# Mutating a minibinder against a DUF2283 domain-containing protein

The target is a DUF2283 domain-containing protein from the TACK group.

Target sequence: MKKVLEKLEKKYKLKLPRKVITVDYGDDVGDLFIRFKHAKHIEGEPTEDGKIILHYDEKENIAAIEILDITAI

Starting binder: SDPPSEPSRRLRALKRAVKAMLAEAGDDPPVRRALAKLMWEVGMELAKVERGESFDRAFVESLFAEARREHPGRARLLSRFEAESLAILEAN

Backbone model:
């Protein structure tokens, strides 16, 4: 997990939380959903390549990251 | 076990369809971004329905209208994806 987060931070120029609460992986569709905090997700923002959705809370902090395409890693 | 509500079932079907649309879009970032945003909005509507709230199709129409405005060269594909999405939500 640490290496995945570091690759995402570098590729997308993000600063991600270090504590991961849950990871959900859909083997049949290749989705990966990484939750960093228990917060209401107010906004979802796709990256420019459309491979990832950044989930933001009401304070504009990243609450989760959803990987739609594993080639983003 | 109890099946999900009809609105929940339609939203989950749309989620699966959006995954198929993403596969069809391939390496086309503007189309992928629109579909990724649709995926996120479907998840938000699912949460509403699971709380017993209603939803309407407006989020689909608004999303694809904006995507077509921003990328007119992809309007035919985006309009087909919109029609497919609305058909799933309005299966009658």
């Amino acid at each position: 997990m640490k290496k995945v987060l570091e690759k995402l931070e570098k590729k997308y120029k993000l600063k991600l939380p270090r504590k991961v609460i849950t990871v959900d992986y859909g083997d049949d569709v290749g989705d990966l959903f990484i939750r960093f905090k228990h917060a209401k997700h107010i906004e979802g923002e796709p990256t420019e390549d459309g491979k990832i959705i950044l989930h933001y809370d009401e304070k504009e902090n990243i609450a989760a990251i959803e990987i739609l395409d594993i080639t983003a890693i | 076990s109890d099946p999900p509500s009809e609105p929940s079932r339609r939203l989950r079907a749309l989620k699966r369809a959006v995954k198929a649309m993403l596969a069809e879009a391939g390496d086309d970032p503007p189309v992928r971004r629109a579909l990724a945003k649709l995926m996120w909005e479907v998840g938000m509507e699912l949460a509403k329905v699971e709380r017993g709230e209603s939803f309407d199709r407006a989020f689909v129409e608004s999303l694809f209208a904006e995507a077509r405005r921003e990328h007119p060269g992809r309007a035919r594909l985006l309009s087909r994806f919109e029609a497919e999405s609305l058909a799933i939500l309005e299966a009658n």

All structures and binding effects described here come from computation rather than measurement.

1. The binder mutations A36W, M39I, W40I and M44Y are predicted to weaken binding greatly relative to the starting design, which remains the baseline. In helix 3, A36 originally sits against target P46 and I53, M39 against I53 and L68, and W40 across I42, E43, G44, I53 and H55. The mutant cannot be placed reliably on the target. Crowding at 36 or loss of the ring at 40 may be responsible, but neither is tested alone.

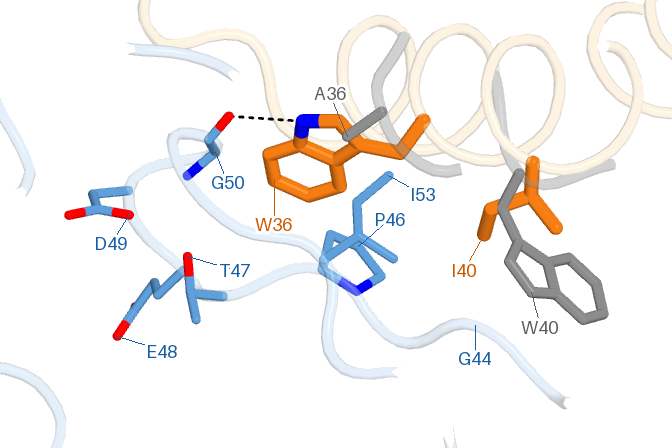
W40I and A36W near target G44, P46, G50 and I53, with old side chains gray, new ones orange and target residues blue. These views use one predicted model apiece and draw its polar contacts as dashes; the discussion ignores those that don't recur across predictions.

2. With S5G, M39Y and W40F, predicted affinity increases, and this mutant becomes the baseline. Binder Y39 keeps methionine's contacts with target I53 and L68, reaches E66 and hydrogen bonds to D31. Tyrosine plausibly suits this hydrophobic patch with its acidic rim. Binder F40 retains most of tryptophan's contacts, while position 5 makes no lasting contact.

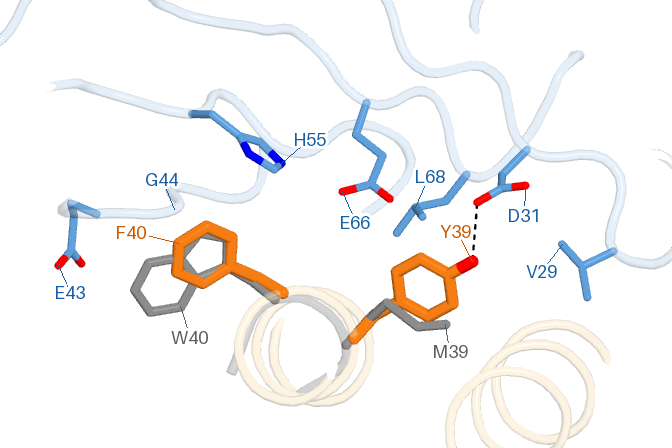
W40F and M39Y with target D31, E43, H55, E66 and L68.

3. D2Q, P3F, A36L and G43A are predicted to boost binding, and all four are carried forward. Binder L36 lies against target P46 and G50, and A43 grazes F33, H55 and E66; positions 2 and 3 make no stable contact. In helix 1, R12 gains a salt bridge to target D28 and K15 meets V29, although binder K19, L22 and R32 lose contacts. Better filling of the interface may explain the gain, but no single mutation can be credited.

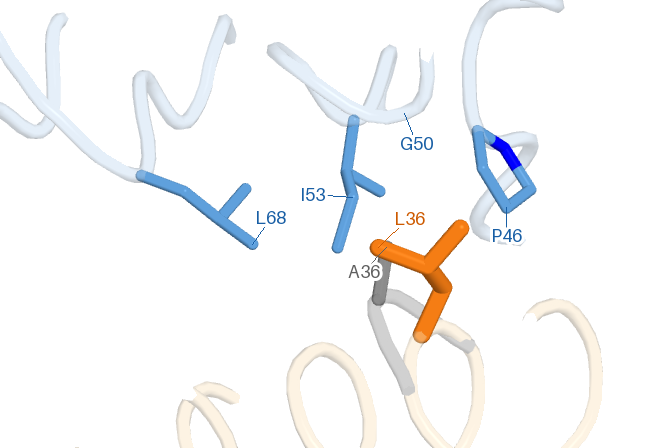
A36L with target P46, G50, I53 and L68.

4. The mutant carrying R16E, Y39F, A43G and E50K is expected to be a far weaker binder and is set aside. In the baseline, binder R16 forms a salt bridge with target D28, and Y39 hydrogen bonds to D31. No dependable complex emerges, but glutamate would likely repel D28, and phenylalanine lacks the bonding hydroxyl. Any relief of repulsion between binder E50 and target D24 evidently fails to compensate.

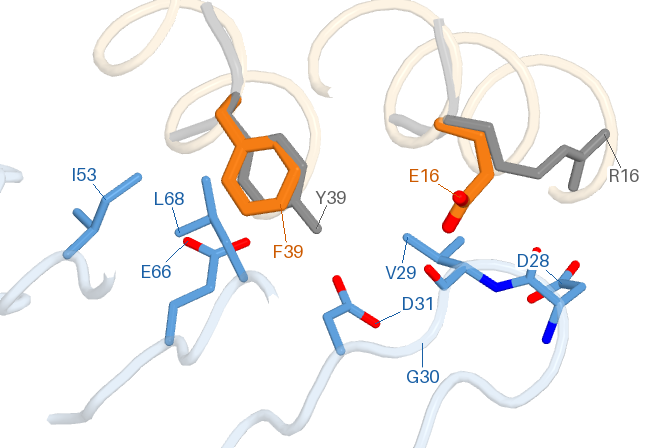
Y39F and R16E, overlaid on the baseline pose, with target D28, V29, D31 and E66.

5. Q2E, R10Q, K19R and D27G make predicted affinity much lower, so the baseline stands. Of these binder positions, only K19 engages the target, hydrogen bonding to the backbone of V29 and L68. Arginine keeps the charge, but its broader tip may fit that site poorly. This is tentative, since the mutant's placement is uncertain and the other mutations all alter charge.

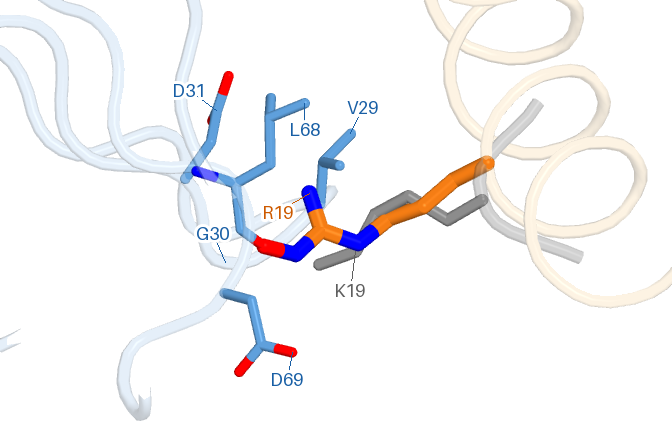
K19R with target V29, D31, L68 and D69.

6. P29A alone is predicted to diminish binding sharply and is not kept. Binder P29 has no persistent contact in the baseline, whereas alanine touches target D49, and binder K19 and R32 also gain contacts. However, the salt bridges from binder R12 to target D28 and from binder K15 to target D31 disappear. Proline's rigid backbone may help position the helices for those charge pairs.

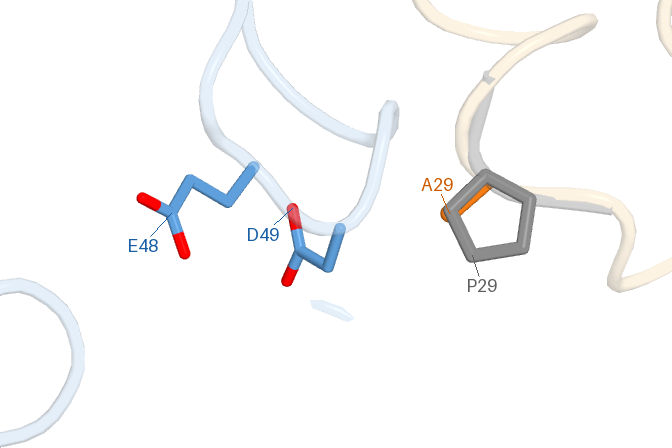
P29A near target E48 and D49, with the old binder overlaid on the new pose.

7. With R12H, R32H, K37I and F40H, predicted affinity decreases steeply, and the mutant is dropped. Its binding mode is unresolved, leaving the old contacts as the only guide. Mostly neutral histidine would poorly replace binder R12 opposite target D28, and isoleucine cannot make K37's side-chain hydrogen bond to the target G44 backbone. Binder H40 also offers a smaller, more polar ring to target I42 and I53.

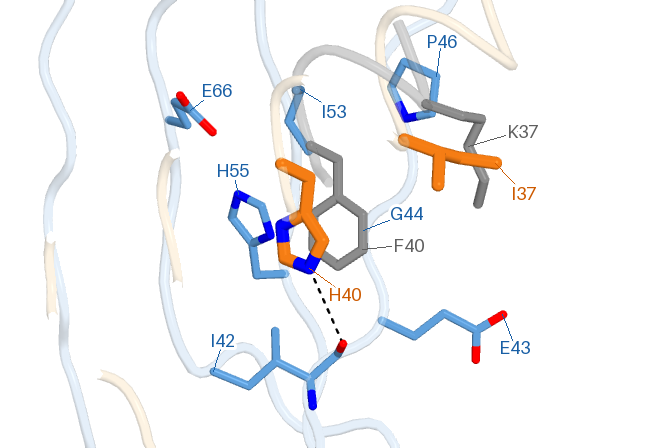
F40H and K37I with target I42, G44, P46, I53 and H55.

8. Q2D, Y39H, F40Y and A43G are predicted to weaken binding greatly, leaving the baseline unchanged. Binder H39 hydrogen bonds to target D31 and E66, Y40 bonds to the E43 backbone, and K19 gains a salt bridge to D31. Meanwhile, binder position 43 loses its light contacts and M44 leaves target I42. Extra polar bonds may not repay the cost of shedding water, and glycine may destabilize helix 3.

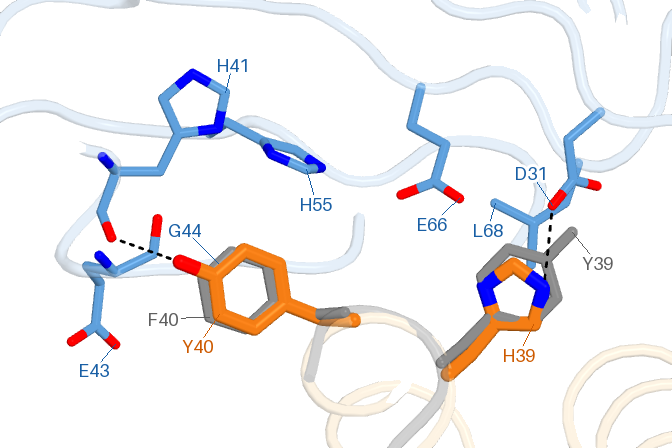
F40Y and Y39H with target D31, E43, H55 and E66.

9. A13R, K19R, R57Q and E66R give a much lower predicted affinity and are discarded. The mutant has no trustworthy bound structure. Again, binder K19, bonded to the backbone of target V29 and L68, is the only replaced residue with a stable contact. Its recurrence strengthens the suspicion that lysine matters here, although K19R is still not isolated.

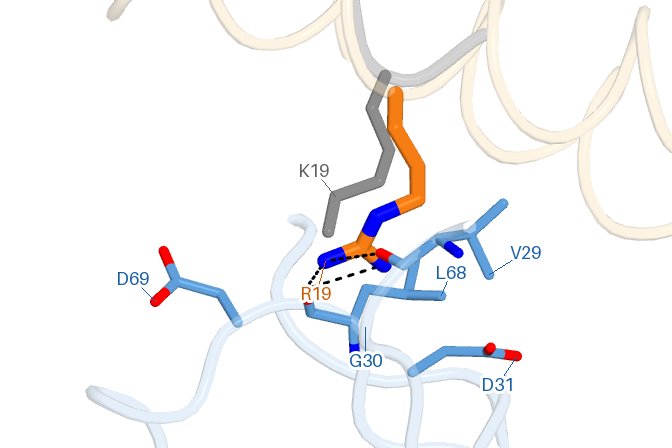
K19R beside target V29, G30, D31 and L68.

10. The combination of R12D, R32H, Y39W and E50H is expected to make a far weaker binder and is not adopted. Its contacts cannot be assigned with confidence. Aspartate at binder position 12 would face target D28 with a like charge, replacing a salt bridge. Tryptophan at 39 adds bulk and removes the hydroxyl available to target D31. Either change could contribute.

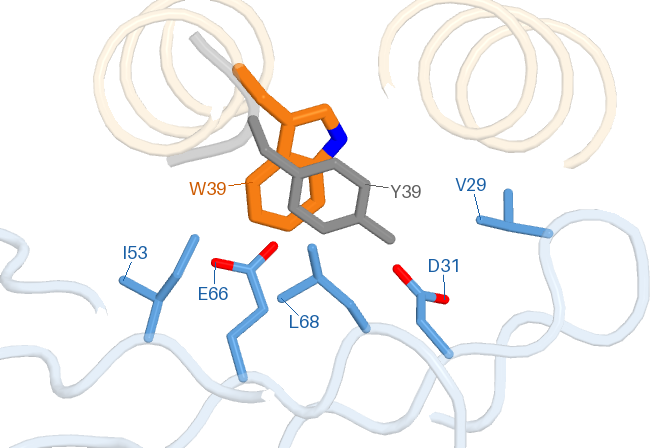
Y39W, overlaid on the baseline pose, with target D31, I53, E66 and L68.

11. E53R by itself is predicted to diminish binding severely, so glutamate stays. This binder loop residue has no regular contact with the target, yet the mutant lacks a well-defined bound position. The contacts do not explain this result.

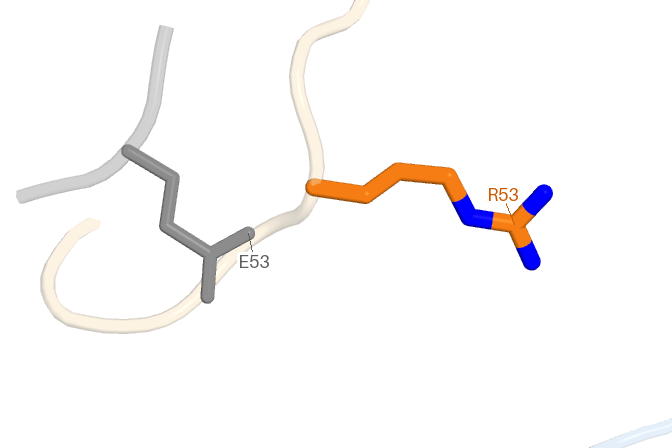
E53R, overlaid on the baseline pose, with no target residue close enough to draw.

12. For Y39L, E70R and E90R, predicted affinity is far lower, and the baseline holds. Leucine cannot reproduce binder Y39's hydrogen bond to target D31 and may cover I53 and L68 less well. Binder E70 and E90 lie outside the interface, but E53R shows that such charge reversals can matter. Without a reliable complex, the cause remains open.

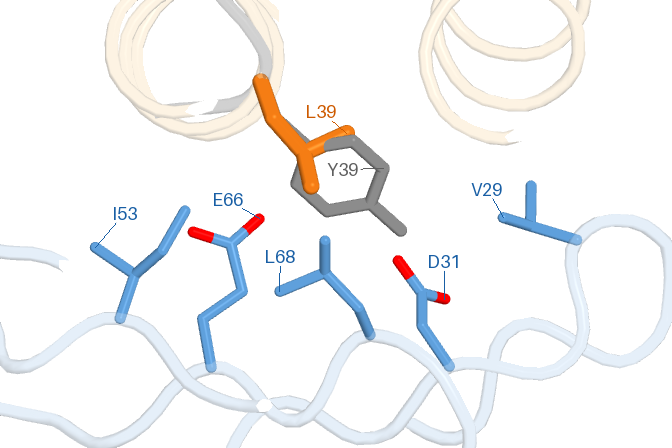
Y39L, overlaid on the baseline pose, with target D31, I53 and L68.

13. K15E, R32Y, L36M and F40Y are predicted to weaken binding drastically and are left behind. In the baseline, binder K15 forms salt bridges with target D31 and E66, so glutamate would probably turn attraction into repulsion. The other mutations alter helix 3 where it meets target P46, G50 and I53. The mutant's placement is too uncertain to show which contacts suffer.

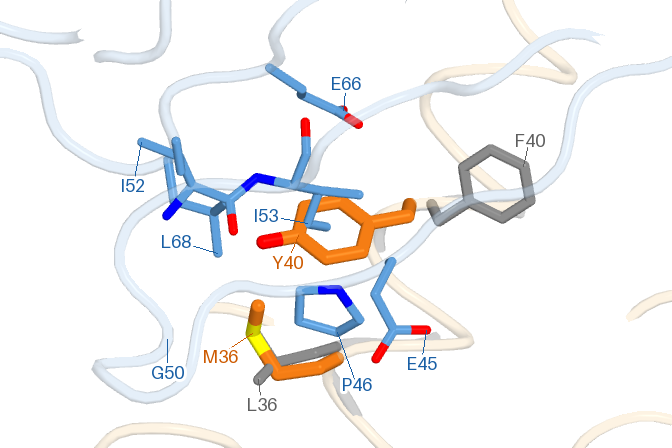
F40Y and L36M, overlaid on the baseline pose, with target P46, G50, I53 and E66.

14. With F40W, H71F and E82Q, predicted affinity decreases greatly, and none is retained. Binder W40 still meets target I42, E43, G44 and I53 but loses H55, while binder R12 and R16 lose their salt bridges to target D28. The larger ring may shift the binder, though an indirect effect from the noncontacting positions 71 and 82 is possible.

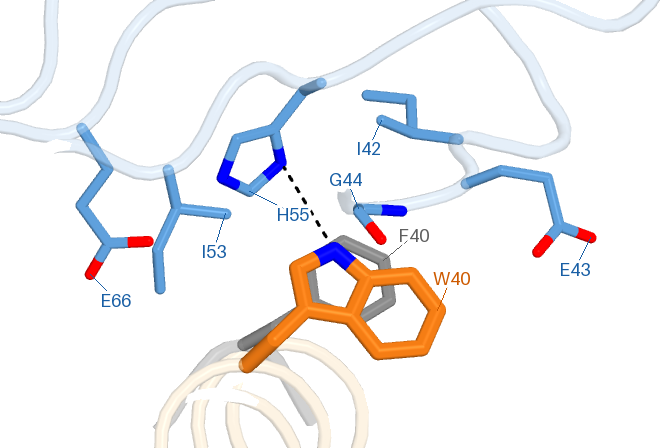
F40W with target I42, E43, G44, I53 and H55.

15. L22P is predicted to strengthen binding and enters the baseline. Binder L22 only brushes target L68, and proline makes no sustained contact, but the binder settles differently. Its F3 now meets target F33 and its K15 lies against D31 and L68, while R12 and R16 give up some packing around target D28 and V29. The benefit appears indirect, perhaps arising from a stiffer or reshaped loop.

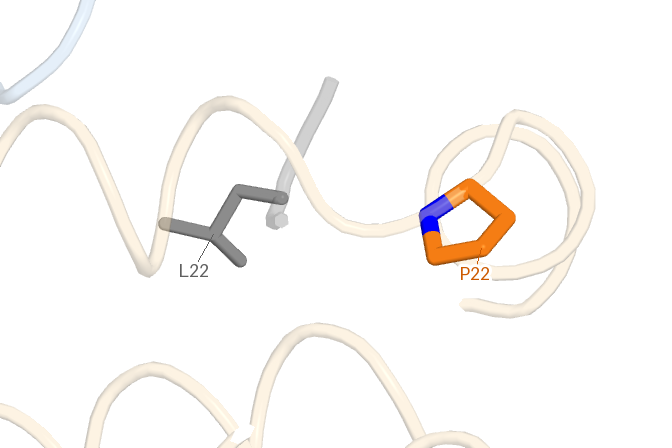
L22P, with the old binder overlaid on the new pose and no target residue close enough to draw.

16. P22L, E41D and F81Y yield a much lower predicted affinity and are rejected. The shorter binder D41 avoids a close like-charge approach to target E43, and position 81 remains out of contact. However, binder F3 leaves target F33, and R12 loses both V29 and its salt bridge to D28. Undoing the proline is a plausible cause, though the other mutations may contribute.

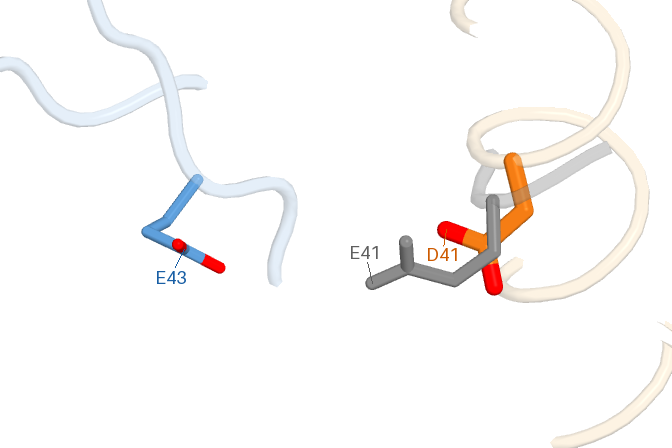
E41D with target E43.

The best design overall is mutant 15, which carries D2Q, P3F, S5G, L22P, A36L, M39Y, W40F and G43A. Its predicted affinity is far higher than that of the starting design, and its interface is modelled with confidence.

Final binder: SQFPGEPSRRLRALKRAVKAMPAEAGDDPPVRRALLKLYFEVAMELAKVERGESFDRAFVESLFAEARREHPGRARLLSRFEAESLAILEAN

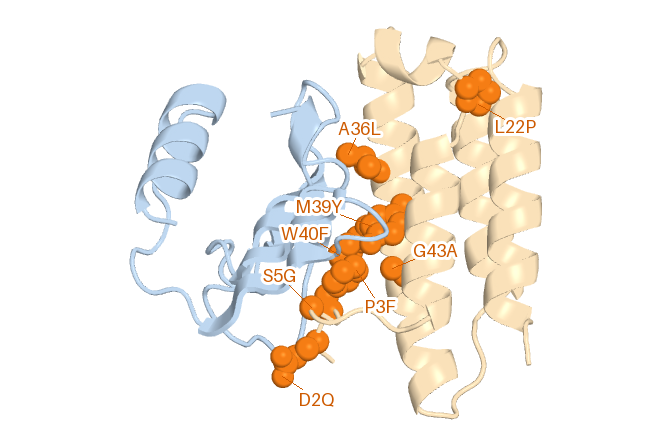
The whole final complex, with the target pale blue, the binder pale orange and side chains that differ from the start as orange spheres.

The predictions favor a binder whose helix 3 covers the target's hydrophobic surface around P46, I53 and L68. That means leucine at binder position 36, phenylalanine at 40, and tyrosine at 39, whose hydroxyl can reach target D31 or, in the final design, E66. Alanine is favored over glycine at 43. These preferences all come from combined mutations, so their individual weights are uncertain.

Beside that patch, the predictions favor positive side chains: binder R12 and R16 for target D28, and binder K15 for target D31 and E66. Lysines at binder positions 19 and 37 supply hydrogen bonds to the target backbone. The binder's N-terminus extends the interface, with polar Q2 against target H38 and aromatic F3 against F33 and H55.

Single mutations support keeping binder P22, P29 and E53, although these have little or no direct contact. The predictions argue against acidic residues at 12, 15 or 16, arginine at 19, and replacements for Y39 or F40, all of which appear in combinations expected to bind far more weakly.